Designing a minibinder against a bacterial STAS domain-containing protein

Target, a bacterial STAS domain-containing protein: MPEFSVTTEIRDQPRVVIVRTVGYIDDHAGEKIKKVVQALMEKGEKNFLFSFGGSPVINSTGIACLLEVCEEIGFSLQGKVAFCCLSKAIAEVFRMMGITSVYQIYDQEESALPGFSR

Starting binder: MSEEERRRKRRERLRLLVRFIRAIRSGDEDPEDVYREMVRKFPEESDDPEDIELLYFLYNFVVEENQ

The predicted pose of the binder on its target:
């Protein structure tokens, strides 16, 4: 029985893929996220909002996988990446690692959407 | 230093952090070599105690997950 799941929703005005996760974000989860994002990038999607409201914790290999795909979005397609709905634990790790200095973090999905208008 | 240049440097640092994590977990390269590159590439003024504390944090964070 799978412990981790990822779903997507494509929003318009602005165009953005909301990537929603449930469960612990480890290396297996990170690879699932990467595959889902890469498939959408191949179809032309450029903007990704990672919504981690169902994921209370992330480990180091999950972060590594996530950062690799975020880098790919930013360099390959000139796309935008943001995060929202972070648990306190994830937000603290992101702050300590300096991720918050590179990518915008929002409280909720709806507050993040205007950030993709350019 | 421009904001765009600052953002580029932070992205470069994140790339080295990913490489550092992978070096500790996989053993494909020496994590100390990656650490030396991180120290070398960032200017002296940004090489403060917080940067060193981050490296200790990352090392412990990766090691603790191997329990």
């Amino acid at each position: 029985m799978p412990e981790f799941s990822v779903t997507t929703e494509i929003r318009d005005q602005p165009r953005v893929v909301i990537v929603r996760t449930v469960g612990y974000i480890d290396d297996h989860a990170g690879e699932k996220i990467k595959k889902v994002v890469q498939a959408l990038m191949e179809k032309g999607e450029k903007n990704f909002l990672f919504s981690f409201g169902g994921s209370p914790v992330i480990n180091s290999t999950g972060i590594a996988c996530l950062l690799e795909v975020c880098e790919e979005i930013g360099f390959s397609l000139q796309g935008k990446v943001a995060f929202c709905c972070l648990s306190k634990a994830i937000a603290e790790v992101f702050r300590m690692m300096g991720i918050t200095s590179v990518y915008q973090i929002y409280d909720q999905e709806e507050s993040a959407l205007p950030g993709f208008s350019r | 230093m421009s904001e765009e240049e600052r953002r580029r440097k932070r992205r470069e640092r994140l790339r080295l952090l990913v490489r550092f994590i992978r070096a500790i977990r996989s053993g494909d390269e020496d994590p100390e070599d990656v650490y030396r590159e991180m120290v070398r590439k960032f200017p002296e003024e940004s090489d403060d105690p917080e940067d060193i504390e981050l490296l200790y944090f990352l090392y412990n964070f990766v090691v603790e997950e191997n329990q």

The structures and binding outcomes described here come from computer prediction, not from measurement.

Q: Trial 1 makes the binder mutations R10L/I21M/F61P. On helix 1, R10 touches target S101 and I21 touches target S60; on helix 3, F61 covers target N59, S60, I63 and V93. What happens?

A: The combination is predicted to be neutral, so the starting binder remains the working design. L10 keeps its contact, M21 adds target A64 and M97, and P61 only grazes the surface. The binder shifts, losing some packing, while its R7 gains a hydrogen bond to the backbone of target S101 and its E50 a salt bridge to target R95. Gains may offset losses.

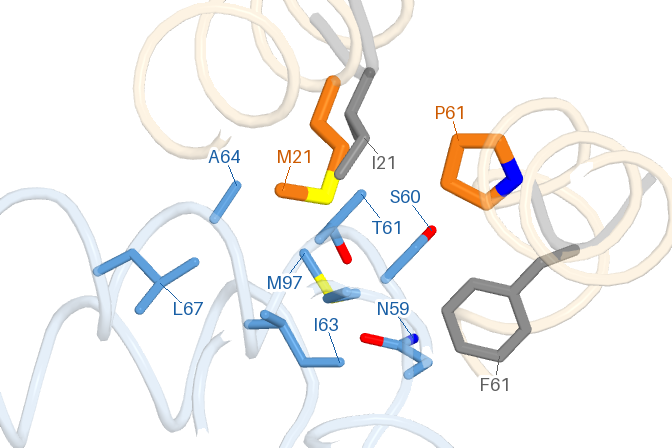
I21M/F61P near target S60, I63, A64 and M97, with old side chains gray, new ones orange and target residues blue. Here and below, any dashes link polar atoms that lie close in one sampled model; the text goes by what most predictions agree on, which may be fewer bonds.

Q: Trial 2 is V18Q/E65N. V18, on helix 1, rests against target A64, L67 and E68. E65, on helix 3, touches target N59 and hydrogen-bonds to target S60, including its backbone. How does the variant compare?

A: Predicted binding is weaker, and no reliable binding position emerges. Glutamine may be too polar for a largely nonpolar patch, and asparagine too short for the hydrogen bonds.

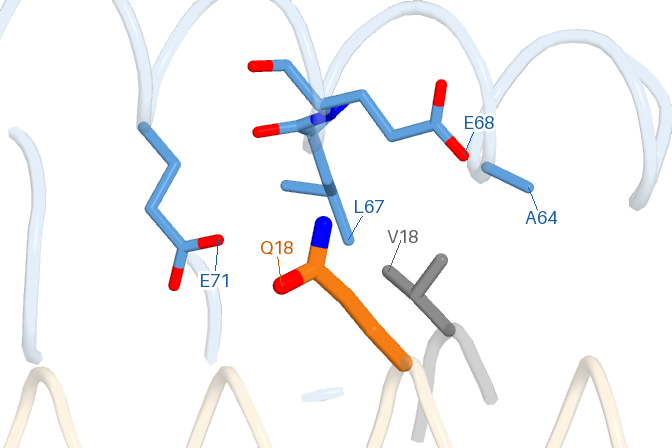
V18Q beside target A64, L67 and E68.

Q: Trial 3 introduces R15N/I21W/L54I. On helix 1, R15 forms a salt bridge with target E71 and I21 meets target S60; L54, on helix 3, touches target M96. What is the effect?

A: The set is predicted to be deleterious, leaving the binder's placement uncertain. Losing the charge pair or crowding the interface with tryptophan could be responsible.

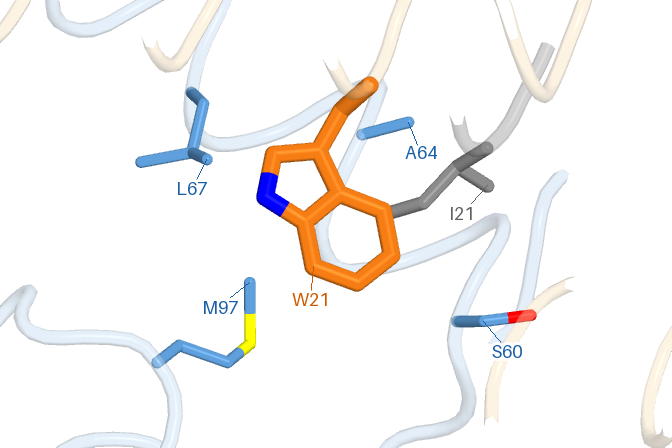
I21W with target S60, A64, L67 and M97.

Q: Trial 4 tests R11N/L14G/L58K. On helix 1, R11 grazes target E71, F75 and V102, and L14 sits against target I99 and V102. L58, on helix 3, contacts target M97. How does affinity respond?

A: The mutations are expected to reduce affinity, and the modelled complex is unreliable. Glycine removes a hydrophobic side chain and tends to loosen helices, while lysine brings charge toward a methionine; either could hurt.

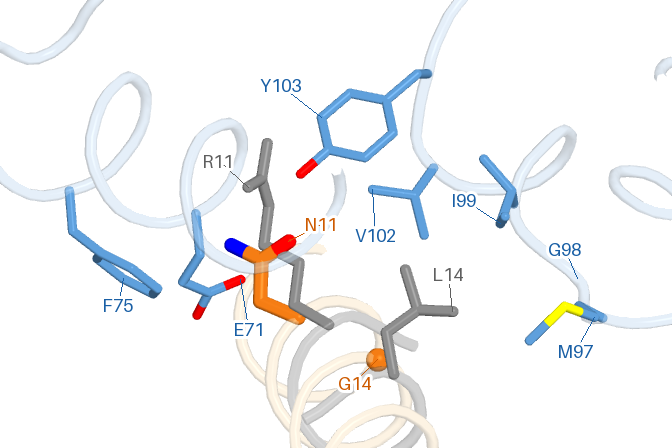
L14G/R11N overlaid on the earlier design's pose, near target E71, F75, I99 and V102.

Q: Trial 5 is R10K/P43R. R10 lies against target S101, while P43, on helix 2, has no lasting contact with the target. What follows?

A: The pair is predicted to be beneficial and enters the working design. K10 still touches target S101, and R43 makes no steady contact. Binder I21 gains target T61, while binder F61 loses target I63. These small changes do not clearly explain the improvement.

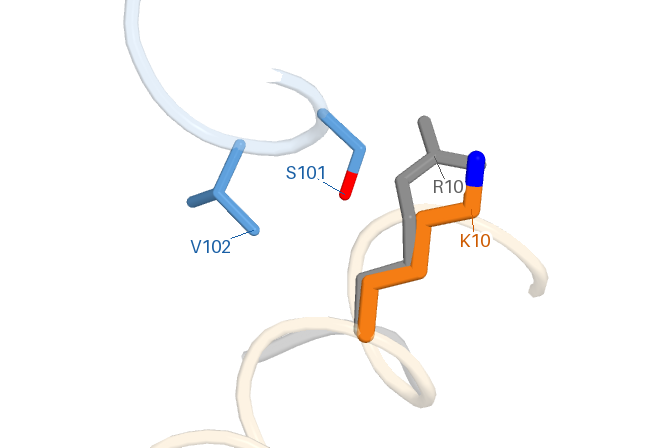
R10K next to target S101 and V102.

Q: Trial 6 makes L14T/F57L/E65Q. L14 contacts target I99 and V102, F57 on helix 3 contacts target M96, and E65 hydrogen-bonds to target S60. How does the design fare?

A: It is expected to be a much weaker binder, with no dependable placement. Smaller side chains at 14 and 57 may bury less hydrophobic surface, and uncharged glutamine may accept hydrogen bonds less strongly than glutamate.

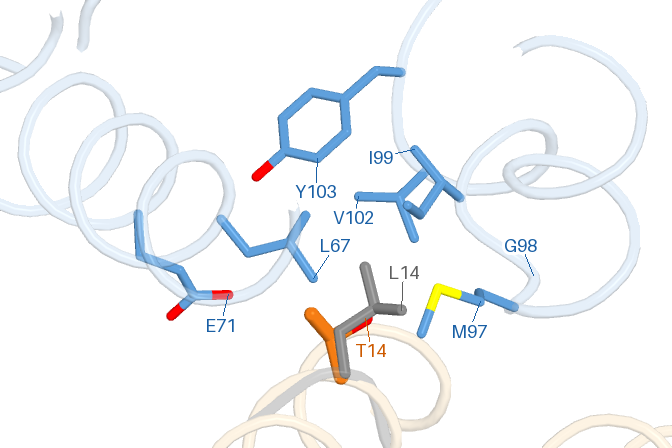
L14T among target L67, I99 and V102.

Q: Trial 7 changes helix 1 with L17I/R25Y. L17 touches target M97, and R25 touches target T61. What is the result?

A: Predicted binding is stronger, and both mutations are carried forward. I17 and Y25 keep the same partners, although binder L58 loses its packing against target M97. Branched isoleucine or the flat tyrosine ring may fit more closely, but the contacts do not settle which.

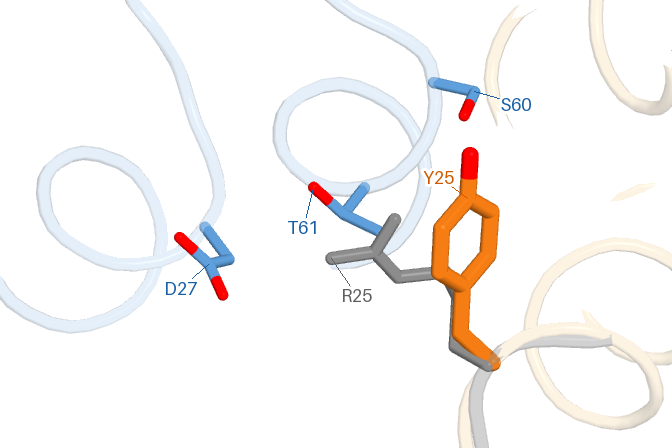
R25Y near target D27, S60 and T61.

Q: Trial 8 is I21F/R22Y. I21 now contacts target S60, T61 and A64. Its neighbor R22 forms a salt bridge with target E68 but lies near the like charge of target K34. What do aromatic rings do here?

A: They are expected to reduce affinity sharply, and the binder cannot be placed with confidence. Crowding at 21 or loss of the salt bridge may outweigh any relief from repulsion.

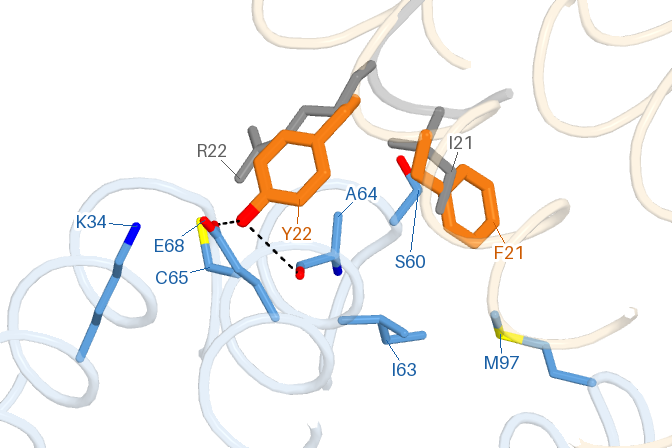
I21F/R22Y with target K34, S60, A64 and E68.

Q: Trial 9 introduces Y35L/L54V/L58A. Y35, on helix 2, has no steady target contact. L54 now rests on target M97, which L58 only brushes. How does binding change?

A: Predicted binding is much stronger, and this becomes the working design. V54 and A58 both pack against target M97, while L35 stays off the interface. Smaller side chains may let helix 3 settle around the methionine, though an indirect contribution from Y35L is possible.

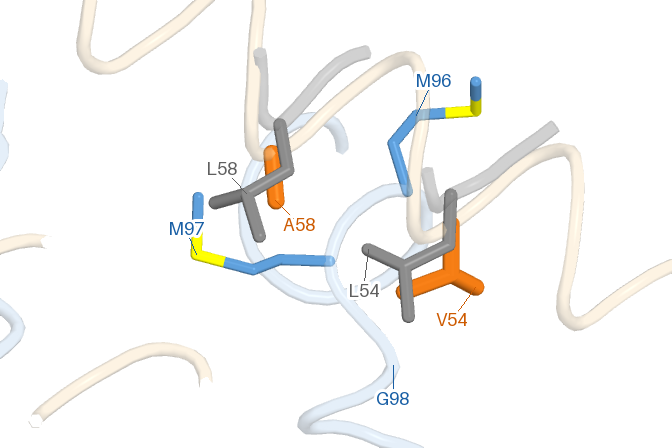
L54V/L58A beside target M96, M97 and G98.

Q: Trial 10 tests L14Q/I21L. L14 lies on target I99 and V102, and I21 on target S60, T61 and A64. What is the outcome?

A: The pair is predicted to be strongly deleterious and gives no trustworthy complex. A polar amide probably suits the hydrophobic patch poorly, and leucine's different branching may also matter.

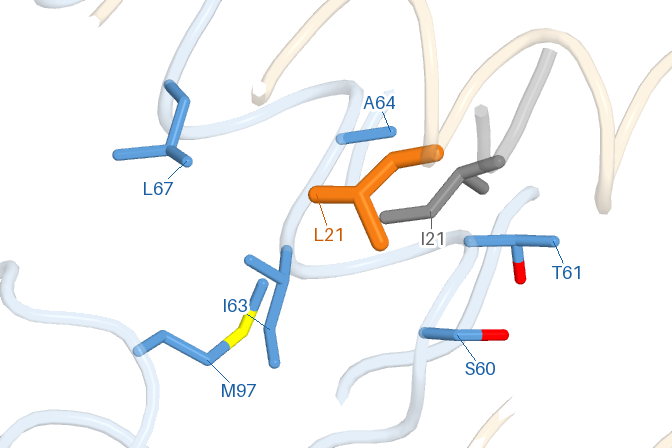
I21L near target S60, T61 and A64.

Q: Trial 11 makes K10Y/F61H. K10 touches target S101, and F61 now spans target N59, S60, I63, V93 and M97. How does this compare with the working design?

A: It is expected to be a far weaker binder. Y10 keeps target S101, but H61 retains only target M97. Binder I17 and F57 also lose target M97 and V93, respectively. The smaller, more polar histidine likely fills the phenylalanine's site poorly.

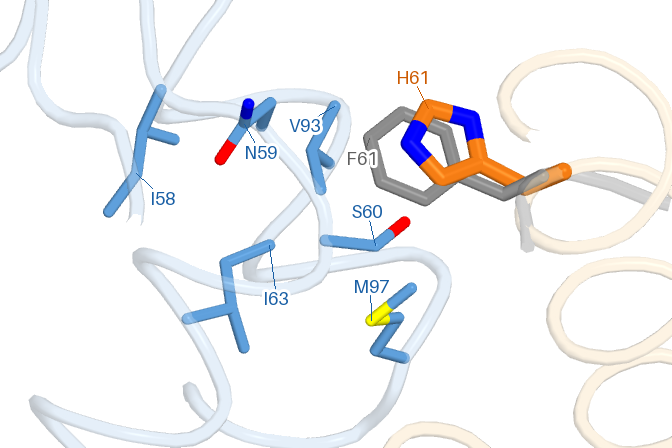
F61H with target N59, S60, I63, V93 and M97.

Q: Trial 12 is R15Y/E65T. R15 pairs with the opposite charge of target E71, and E65 hydrogen-bonds to target S60. What comes of replacing both charges?

A: Predicted binding is weaker. Y15 lies against target L67 and E71 and hydrogen-bonds to target Y103 and the L67 backbone, but T65 scarcely reaches target S60. The new contacts apparently cannot repay the lost salt bridge and hydrogen bonds.

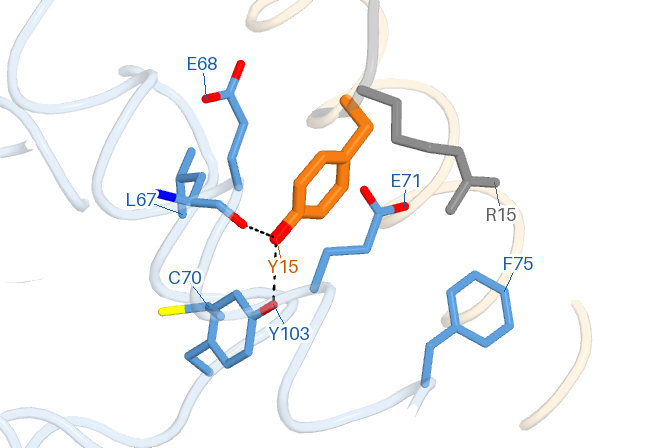
R15Y among target L67, E71 and Y103.

Q: Trial 13 introduces Y25R/E44A/F61M. Y25 touches target T61, E44 on helix 2 has no lasting target contact, and F61 occupies the site around target I63, V93 and M97. What happens?

A: The set is expected to reduce affinity greatly. R25 still meets target T61, M61 keeps the phenylalanine's partners except target M97, and binder R7 gains a hydrogen bond to the backbone of target V102. Losing either ring may loosen the fit, though the contacts change little for so large an effect.

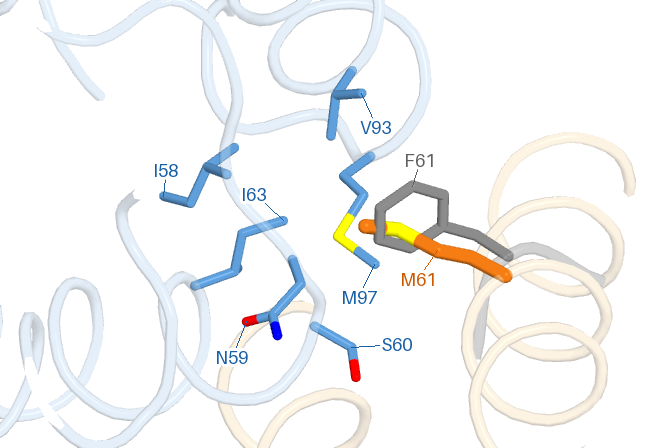
F61M beside target I63, V93 and M97.

Q: Trial 14 alters helix 1 with L14V/I17N/V18I. L14 contacts target I99 and V102, I17 target M97, and V18 target A64, L67 and E68. How does the variant fare?

A: Predicted binding is far weaker, with no convincing bound arrangement. Asparagine puts a polar group where a methionine was packed, and the size changes at 14 and 18 may disturb the fit further.

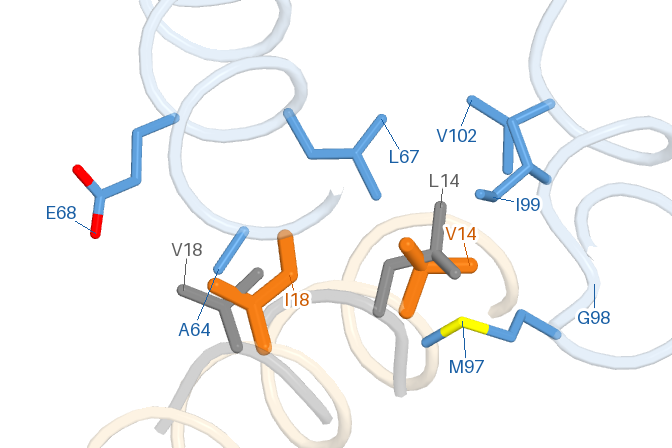
L14V/V18I near target A64, L67, I99 and V102.

Q: Trial 15 is I17L/I21V/A58K. I17 and A58 both touch target M97, while I21 meets target S60, T61 and A64. What is the effect?

A: The combination is predicted to be highly deleterious, and the binding position is uncertain. A long, charged lysine beside the methionine is a plausible cause, as in trial 4, but neither trial isolates it.

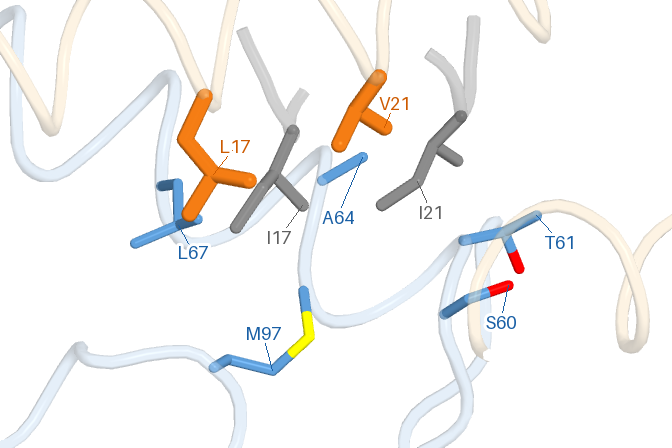
I21V/I17L with target S60, T61, A64 and M97.

Q: Trial 16 tests K10L/I17L, where K10 contacts target S101 and I17 contacts target M97. How does affinity respond?

A: The variant is expected to be a much weaker binder. Both leucines keep those partners, so the contacts offer no explanation. Together with trial 7, this suggests a preference for isoleucine at 17, although losing the lysine may also count.

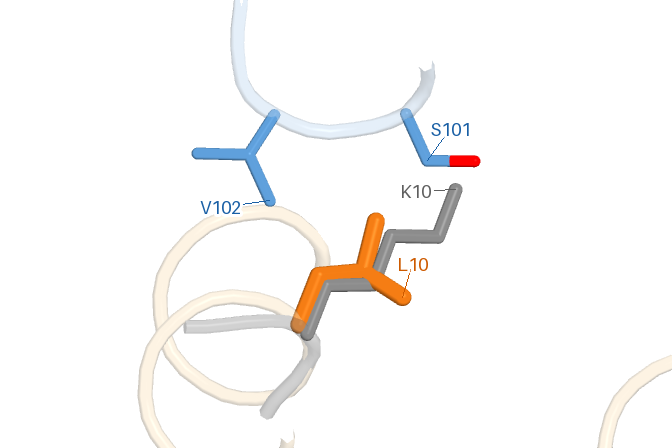
K10L next to target S101 and V102.

Q: Trial 17 makes L14I/A58V. L14 rests on target I99 and V102, and A58 on target M97. What do these nonpolar exchanges do?

A: They are expected to reduce affinity markedly. I14 keeps its partners and adds target L67, while V58 hardly touches target M97. Both new side chains branch close to the backbone, which may hinder close packing at these helical positions.

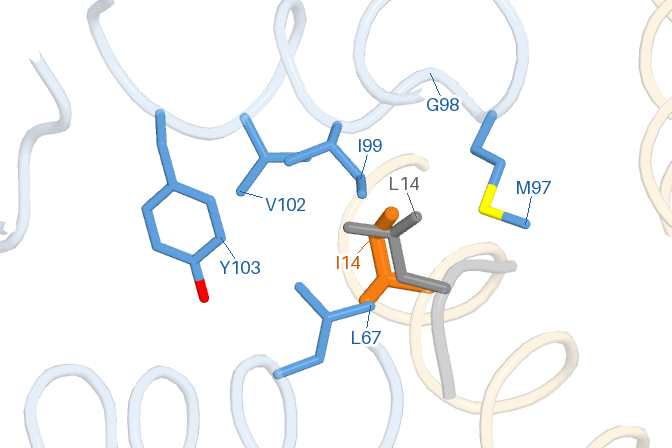
L14I among target L67, I99 and V102.

Q: Trial 18 is I21V/F61Y. I21 touches target S60, T61 and A64, and F61 covers target N59, S60, I63, V93 and M97. What is the result?

A: Predicted binding is much weaker. V21 keeps its partners, but Y61 holds only target V93 and M97, and binder F57 loses target V93. The added hydroxyl may displace the ring, though valine's smaller size could contribute.

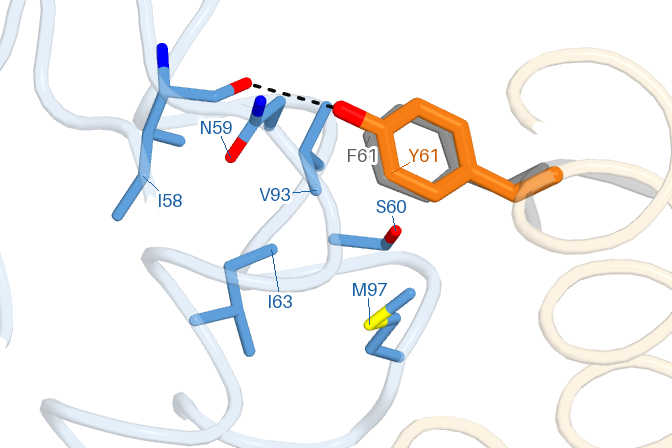
F61Y near target N59, S60, I63, V93 and M97.

Q: Trial 19 introduces I21E/F61V/E65D. All three original residues contact target S60, with E65 supplying hydrogen bonds. How does the design respond?

A: The set is predicted to be strongly deleterious, and no reliable complex results. Likely causes are burying a charge at 21, removing the ring at 61 and shortening the acid's reach at 65.

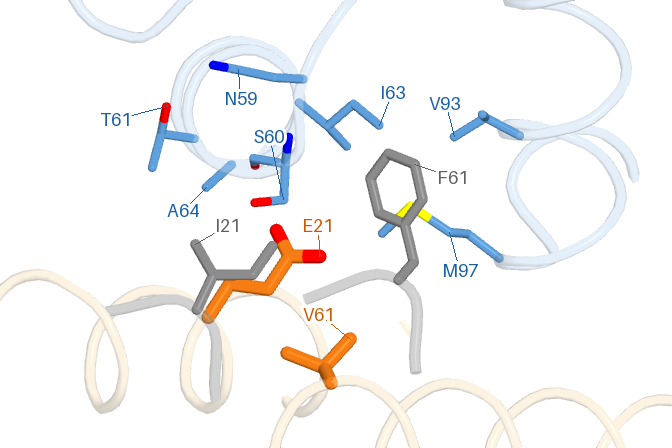
I21E/F61V with target S60, T61, I63, A64 and V93.

The best design overall is the working design from trial 9, which carries R10K/L17I/R25Y/Y35L/P43R/L54V/L58A. It is expected to be a far stronger binder than the start, and its interface is predicted with confidence.

Final binder: MSEEERRRKKRERLRLIVRFIRAIYSGDEDPEDVLREMVRKFREESDDPEDIEVLYFAYNFVVEENQ

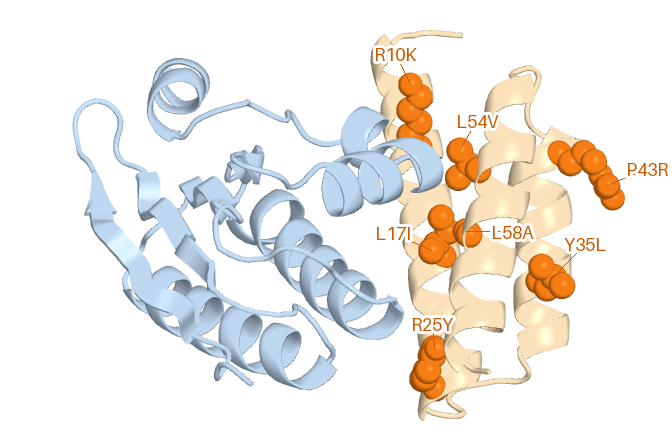
The whole final complex, with the target pale blue, the binder pale orange and side chains that differ from the start as orange spheres.

The predictions favor a closely fitted hydrophobic face on binder helices 1 and 3, although mutations always come in groups here, so preferences at single positions are inferences. On helix 1, they favor leucine at 14 against target I99 and V102, isoleucine at 17 against target M97, valine at 18 against target A64 and L67, and isoleucine at 21 against target S60, T61 and A64. On helix 3, they favor small V54 and A58 beside target M97, with F57 over target V93, M96 and M97, and F61 extending from that patch to target N59, S60 and I63.

Around this core, the predictions favor glutamate at 65 to hydrogen-bond with target S60, and arginines at 15 and 22 to pair with target E71 and E68. Binder K10 and Y25 complete the edges at target S101 and T61. They disfavor polar or charged side chains in the core, aromatic rings at 21, shorter or uncharged residues at 65 and, in the improved design, replacement of F61. Even conservative exchanges in the core call for caution, since predicted binding can fall steeply while most contacts remain.